# Reading a Minibinder's Interface with a GatB/Yqey Domain Protein

The binder covers a mostly helical surface of its target, a GatB/Yqey domain-containing protein. Methionine, leucine and isoleucine side chains form nonpolar patches there, set among many lysines and arginines and a few glutamates. The binder is a 67-residue miniprotein that lays two helices across this surface.

Target sequence: MIKTIKDDMKQAMRDKNKVKLSTLRMLIASTEKERIASKVEELSSEAVITCINRELKAIGQEIEGLVLAGRDTSSQEEQKEILMEYLPKQLTEEEIAEKVREATATAPNMGLAMKQLSAELKGKADMSLVSKLVKEAFSK

Starting binder sequence: SAAAERLVRQAAQALRDIERSFEALVEESERSGGRMQEEENLRRVDRIWDKMEREMAQLYEDYKASQ

Here is the predicted structure of the unmutated complex.
């Protein structure tokens, strides 16, 4: 997985794509920090995905601050799109709804349903939608 | 550790240096009105990349030797 990201960074240089180059540079730096901290020769795909989600969270927080300041967010939105391409395929709204129905049918409350769904779906689904559907299931 | 933190900083610096070298390449290409041959641009990208890969490999080997 990291080799693909490095190959894509080199291609961004060839394509003169400054935003993608900068985005992948930040990701590679984050993965190197994690690799050194974990004392491994090569990060697992799961560890790289964790680094991606950490960067997406940071970018999301940056976007929130820019929106509150009335500032442009287009560069940060592009960074998110670039990083999301490396994540496992996202579940559709229908697939998410099915998973929520299954969890809420067996969980005694919203907290346990969310704990189960978070463990299963984090990184694969829009967790805002998951939370909304869980709330709706226990409201009825 | 201090050695691991130093390696992280050095690797991050190597990555920033490649971005600066790339930006300089783009500026040169734009200043010359795109007259630089595309093949030469690709060779310069390859050299910039290979230099970074060698530097990061050397930094990691030096770190391992110090452990």
């Amino acid at each position: 997985m990291i080799k693909t990201i490095k190959d894509d960074m080199k291609q961004a240089m060839r394509d003169k794509n400054k935003v993608k180059l900068s985005t992948l540079r930040m990701l590679i730096a984050s993965t190197e920090k994690e690799r050194i901290a974990s004392k491994v020769e090569e990060l697992s795909s799961e560890a790289v995905i964790t680094c991606i989600n950490r960067e997406l969270k940071a970018i999301g927080q940056e976007i929130e601050g820019l929106v509150l300041a009335g500032r442009d967010t287009s560069s940060q939105e592009e960074q998110k799109e670039i990083l999301m391409e490396y994540l496992p395929k996202q579940l559709t709204e229908e697939e998410i709804a099915e998973k929520v129905r299954e969890a809420t049918a067996t969980a005694p409350n919203m907290g346990l349903a969310m704990k189960q769904l978070s463990a299963e779906l984090k990184g694969k689904a829009d967790m805002s939608l998951v939370s909304k559907l869980v709330k709706e299931a226990f409201s009825k | 550790s201090a050695a691991a933190e130093r390696l992280v900083r050095q690797a991050a610096q190597a990555l920033r240096d490649i971005e600066r070298s790339f930006e300089a390449l783009v500026e040169e290409s734009e200043r010359s009105g795109g007259r630089m041959q595309e093949e030469e641009n690709l060779r310069r990208v390859d050299r910039i990349w290979d230099k970074m890969e060698r530097e990061m490999a050397q930094l990691y080997e030096d770190y391992k030797a110090s452990q």

Every structure and outcome here is inferred by computation, not observed in an experiment. Each variant is made from the baseline, meaning the best design so far, and is judged against it. All changes are to the binder.

## 1. F22->K

Where does F22->K belong: predicted stronger binder, weaker binder, or no change?

Prediction: A far weaker binder. In the baseline, F22 on helix 1 rests against the target's M13, K16 and L21. With lysine there, the binder cannot be placed reliably on the target. A likely reason is that a nonpolar ring gives way to a positive charge beside a target lysine.

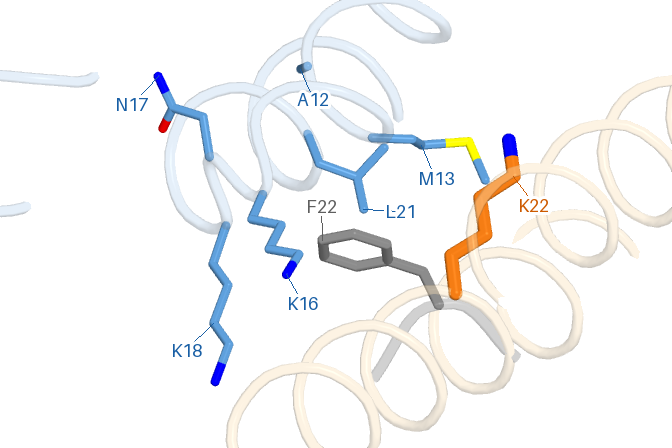
F22->K laid onto the baseline pose, with the old side chain gray, the new one orange, and target residues including M13, K16 and L21 blue. The close-ups each come from a single predicted structure, whose polar contacts are dashed; the description keeps to bonds found in a majority of the models.

## 2. L15->Q

Claim: the L15->Q variant is expected to bind better than the baseline. Agree or disagree?

Prediction: Disagree; it is expected to bind far worse. L15, midway along helix 1, sits against the target's R25, I28 and A29. The glutamine variant yields no trustworthy bound structure, which suggests that a polar amide is poorly suited to this largely nonpolar contact.

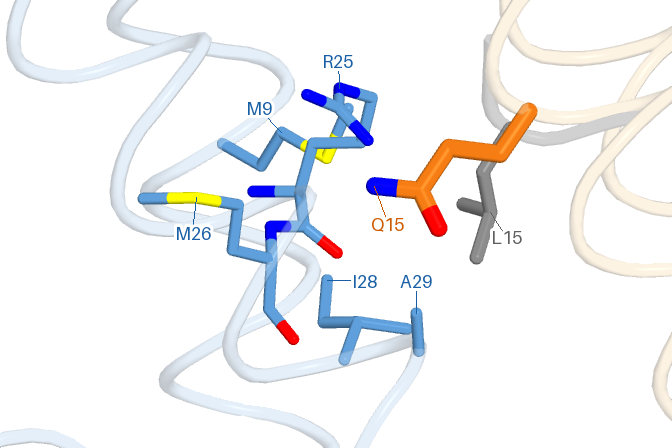
L15->Q laid onto the baseline pose, near target residues including R25, I28 and A29.

## 3. L15->A

Is the L15->A variant predicted to be an improvement on the baseline?

Prediction: No, a large step backward. Again the bound arrangement is uncertain. Alanine is nonpolar, but probably too short to fill leucine's place against the target's R25, I28 and A29. Taken with the glutamine result, this implies that the position needs both bulk and hydrophobicity.

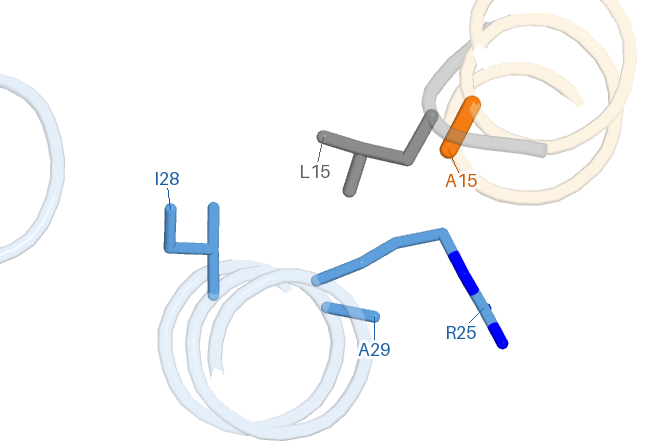
L15->A laid onto the baseline pose, beside target R25, I28 and A29.

## 4. L7->Y

Would L7->Y make the binder better?

Prediction: Probably, yes, and by a wide margin. L7, early in helix 1, touches the target's I36. Tyrosine keeps that contact and adds hydrogen bonds to target E32 and R35. Elsewhere, binder I18 meets target M9, binder E19 meets target L21, and binder R16 comes near the like-charged target R25. The gain could reflect the new bonds, the wider adjustment, or both. L7->Y is carried forward into the baseline.

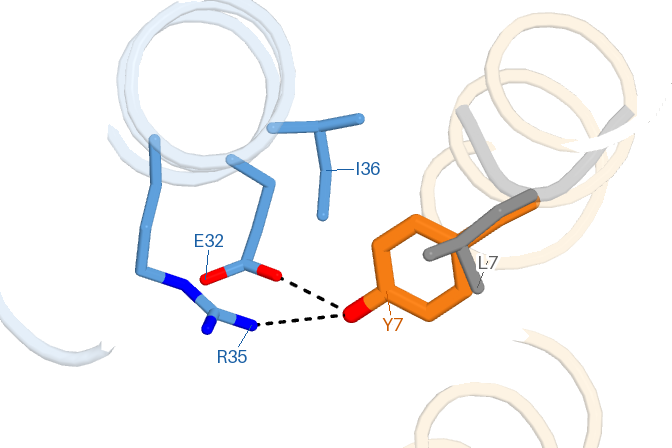
L7->Y with target E32, R35 and I36.

## 5. E19->Q

How would you sort E19->Q: predicted stronger binder, weaker binder, or no change?

Prediction: Essentially no change. E19 on helix 1 lies against the target's L21, S22 and R25, with a hydrogen bond to S22 and a salt bridge to R25. Glutamine still touches S22 and R25 and hydrogen-bonds to the arginine, which may compensate for the missing charge. The baseline keeps E19.

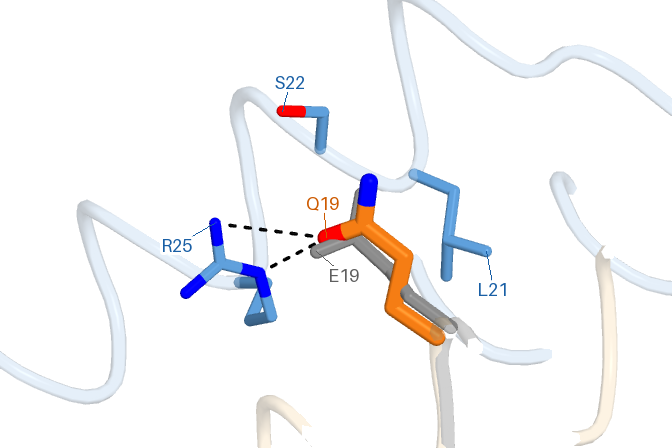
E19->Q with target L21, S22 and R25.

## 6. L42->S

Claim: the L42->S variant is a better predicted binder than the baseline. Agree or disagree?

Prediction: Disagree; it is about equal. L42 on helix 2 leans on the target's R14, and serine hydrogen-bonds to it instead. Arginine offers both a hydrocarbon stem and a polar tip, so the exchange may be an even one.

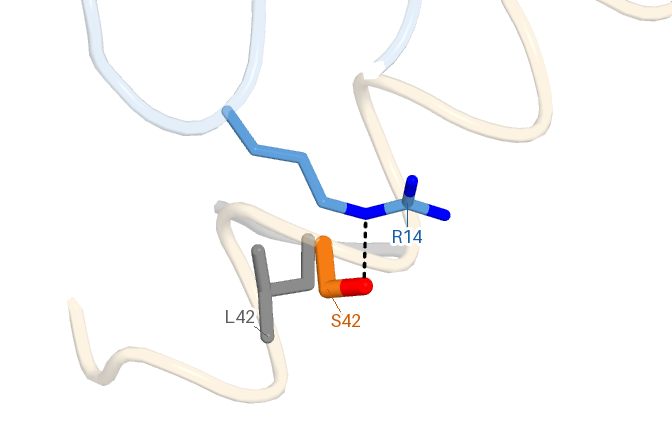
L42->S beside target R14.

## 7. I18->W

Against this target, is I18->W predicted to improve on the baseline?

Prediction: No, a step backward. I18 on helix 1 contacts the target's M9 and M13, and tryptophan reaches L21 as well. However, binder E19, F22 and V45 lose touch with target L21, K18 and R14, respectively. The large ring seems to make room for itself at its neighbours' expense.

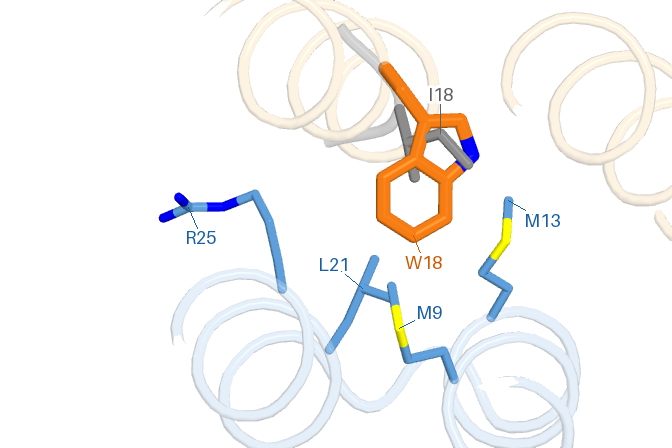
I18->W with target M9, M13, L21 and R25.

## 8. Q37->T

Would Q37->T give a better design?

Prediction: Probably not; it looks unchanged. Position 37 lies in a binder loop, where neither glutamine nor threonine makes lasting contact with the target. Swapping one polar side chain for another there presumably matters little.

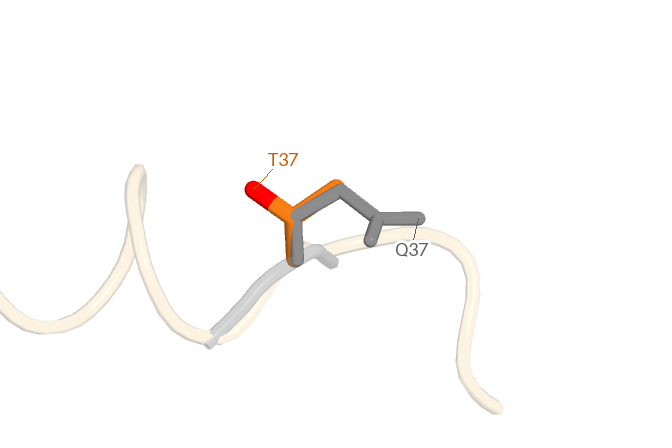
Q37->T, with no target residue near enough to be drawn.

## 9. I18->L

Which bin fits I18->L: predicted stronger binder, weaker binder, or no change?

Prediction: Stronger binder. Leucine keeps the contact with the target's M13 and trades M9 for L21, while binder V45 loses touch with target R14. Tryptophan also reaches L21, so that contact alone does not explain the gain. Leucine branches farther from the backbone than isoleucine and may fit both the site and the helix better. I18->L joins L7->Y in the baseline.

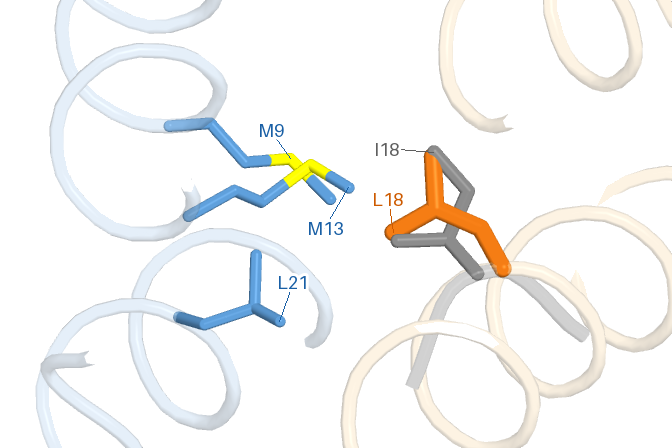
I18->L with target M9, M13 and L21.

## 10. L42->D

Claim: L42->D improves on the baseline's modelled binding. Agree or disagree?

Prediction: Disagree; the two are about level. Aspartate replaces leucine's packing against the target's R14 with a salt bridge, while binder S29 loses its hydrogen bond to target K16. Salt bridges exposed to water often bring little net benefit, which may be the case here.

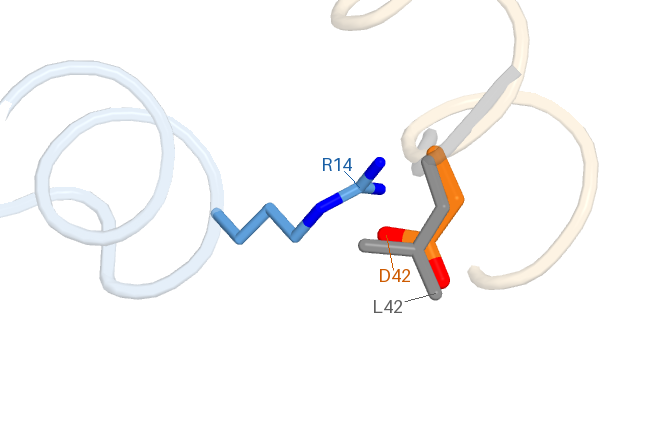
L42->D beside target R14.

## 11. V45->L

Would you expect the V45->L variant to be an improvement on the baseline?

Prediction: No, roughly equal. Valine and leucine at this helix 2 position both touch the target's M13. The longer side chain finds no new partner, and binder E19 slips away from target L21.

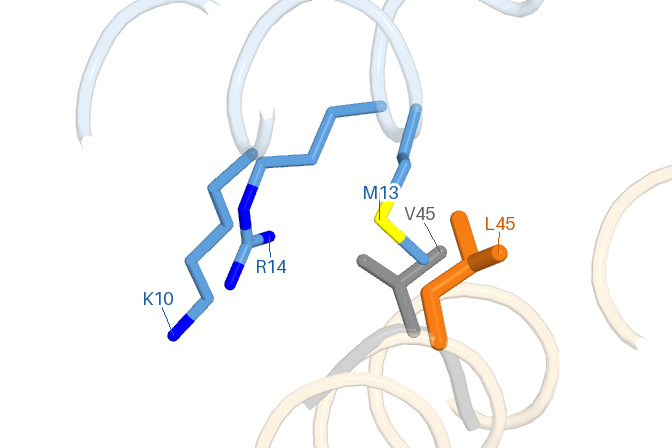
V45->L with target K10, M13 and R14.

## 12. L18->M

Would L18->M make the binder better?

Prediction: Probably not; it looks much the same. Methionine meets the target's M13 and L21 just as leucine does. A flexible nonpolar chain of similar size apparently serves equally well, and the baseline keeps L18.

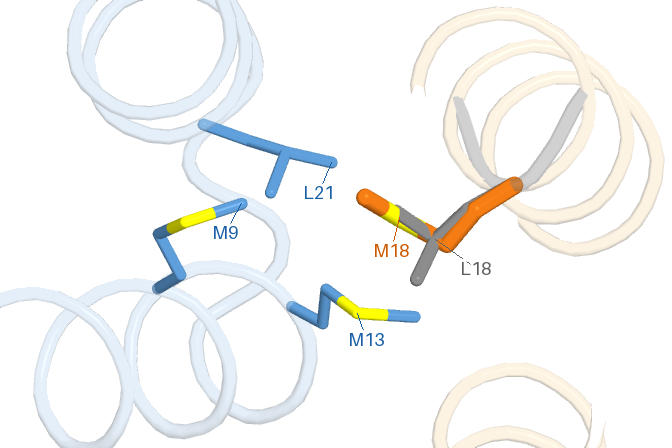
L18->M with target M9, M13 and L21.

## 13. F22->M

Does F22->M count as a predicted stronger binder, a weaker binder, or no change?

Prediction: No appreciable change. Binder F22 now contacts the target's M13, K16, K18 and L21, of which methionine retains M13 and L21. Binder E19 also loses target L21, and binder D46 its salt bridge to target R14. Covering the nonpolar pair seems to be the main job of position 22.

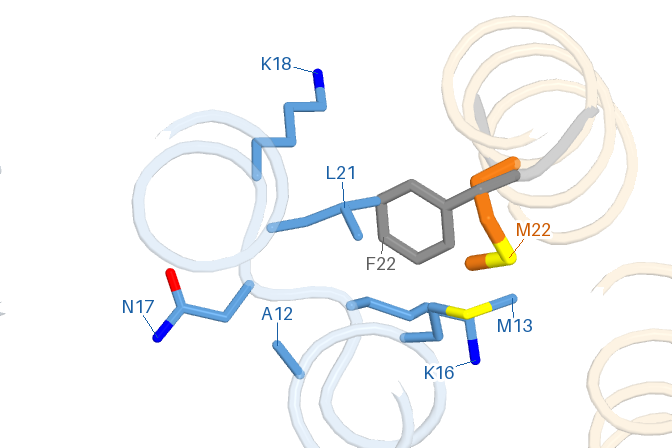
F22->M with target residues including M13, K16, K18 and L21.

## 14. F22->I

Claim: the F22->I variant is predicted to bind better than the baseline. Agree or disagree?

Prediction: Disagree; it is about equal. Isoleucine likewise holds the target's M13 and L21 and lets go of the lysines, while binder L18 loses target L21. Set beside the lysine and methionine variants, this suggests that position 22 needs to be hydrophobic but need not be aromatic.

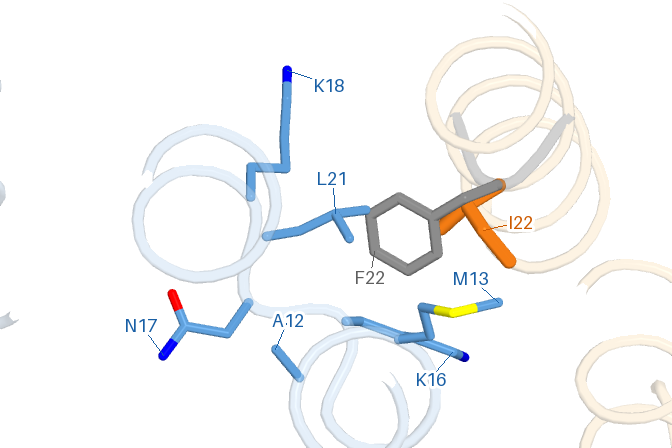
F22->I with target residues including M13, K16, K18 and L21.

## 15. Y60->E

Is Y60->E predicted to improve the baseline's hold on the target?

Prediction: No, it is roughly equal. Y60, late in helix 2, lies against the target's R35, I36 and E41 and hydrogen-bonds to R35 and E41. Glutamate instead forms a salt bridge with R35 but sits near the negative E41. The attraction may offset the repulsion and lost packing.

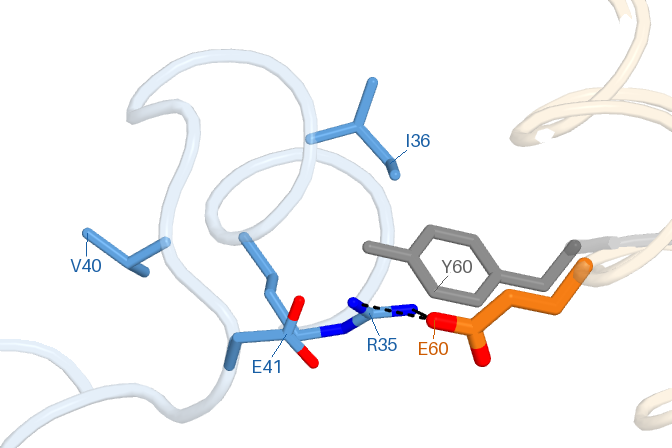
Y60->E with target R35, I36, V40 and E41.

## 16. Y60->D

Would the binder benefit from Y60->D?

Prediction: Probably not; it looks unchanged. Aspartate also gives up tyrosine's packing and hydrogen bonds for a salt bridge to the target's R35, close to the like charge of target E41. The length of the acidic side chain appears to make little difference.

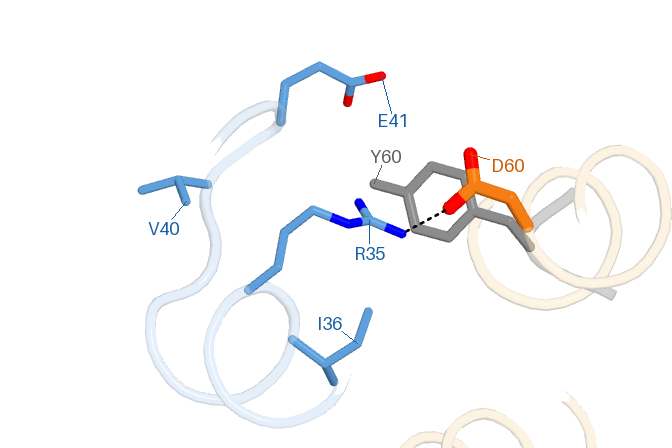
Y60->D with target R35, I36, V40 and E41.

## 17. Y7->V

Where does Y7->V belong: predicted stronger binder, weaker binder, or no change?

Prediction: About no change. Valine keeps the contact with the target's I36 but lacks the hydrogen bonds to E32 and R35. Binder Y60 shifts a hydrogen bond from target E41 to the backbone of target V40. Tyrosine's bonds at position 7 thus look dispensable in this baseline, and the contacts do not explain why valine matches it when leucine earlier falls far short. Y7 stays.

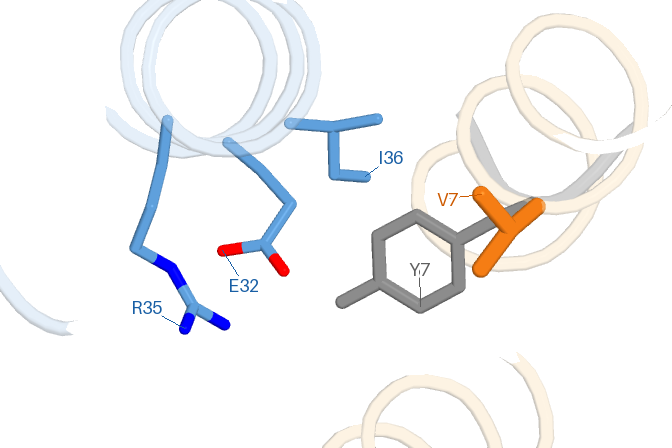
Y7->V with target E32, R35 and I36.

## 18. L18->Y

Claim: L18->Y gives stronger computed binding than the baseline. Agree or disagree?

Prediction: Disagree; computed binding is weaker. Leucine's contacts with the target's M13 and L21 vanish, and tyrosine finds no stable partner. Binder F22 also loses target K18, and binder M56 loses target E32. As with tryptophan, a bulky ring seems to fit poorly here.

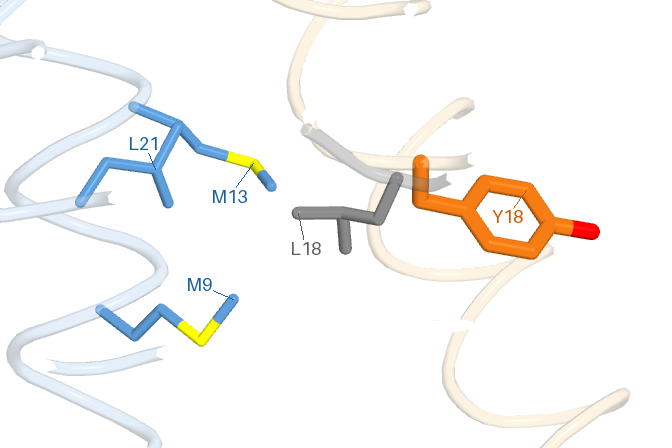
L18->Y with target M9, M13 and L21.

## 19. W49->L

Is the W49->L variant predicted to be an improvement on the baseline?

Prediction: No, a step backward. W49 on helix 2 spans the target's K6, M9, K10 and M13, whereas leucine reaches only K10 and M13. Binder L15 picks up target M9, but binder Y7, E19 and D46 lose their links to target R35, L21 and K10, respectively. The broad ring probably covers surface that leucine cannot.

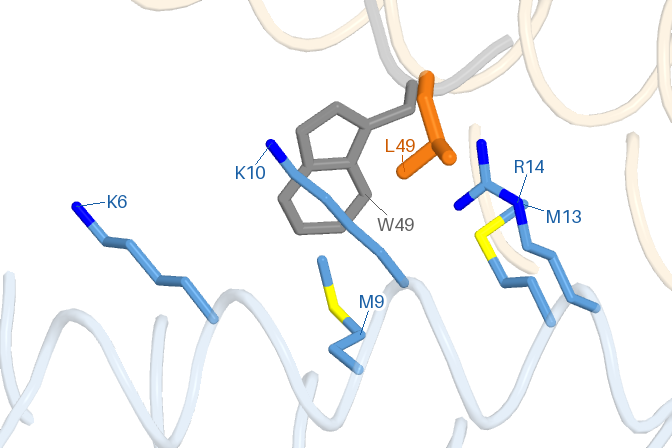
W49->L with target K6, M9, K10, M13 and R14.

## The resulting design

The best design overall is L7->Y/I18->L. It is predicted to bind far better than the start, and its interface is modelled with confidence.

Final binder sequence: SAAAERYVRQAAQALRDLERSFEALVEESERSGGRMQEEENLRRVDRIWDKMEREMAQLYEDYKASQ

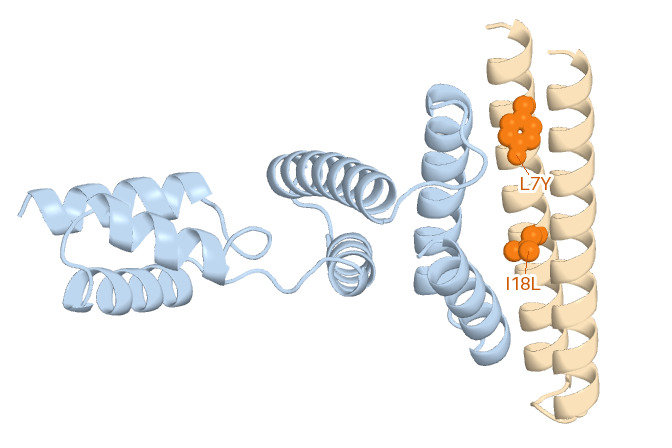
The whole final complex, with the target pale blue, the binder pale orange, and the side chains of L7->Y/I18->L as orange spheres.

## What this target wants from a binder

The predictions favor a hydrophobic core of contacts from binder positions 15, 18, 22 and 49. Position 15 favors leucine against the target's R25, I28 and A29. Beside target M13 and L21, position 18 does best with leucine or methionine, and position 22 accepts phenylalanine, methionine or isoleucine. Position 49 favors tryptophan across target K6, M9, K10 and M13.

Around this core, the predictions allow more freedom. At binder position 7, next to target I36, tyrosine is much preferred to the starting leucine, though valine does about as well as tyrosine. Positions 19, 42 and 60 tolerate the polar or acidic replacements tried, but new salt bridges to the target's arginines bring no clear gain.

The changes to avoid, by these predictions, all lie in the binder's core contacts: a small or polar residue at 15, a large aromatic ring at 18, a positive charge at 22, and a smaller side chain such as leucine at 49.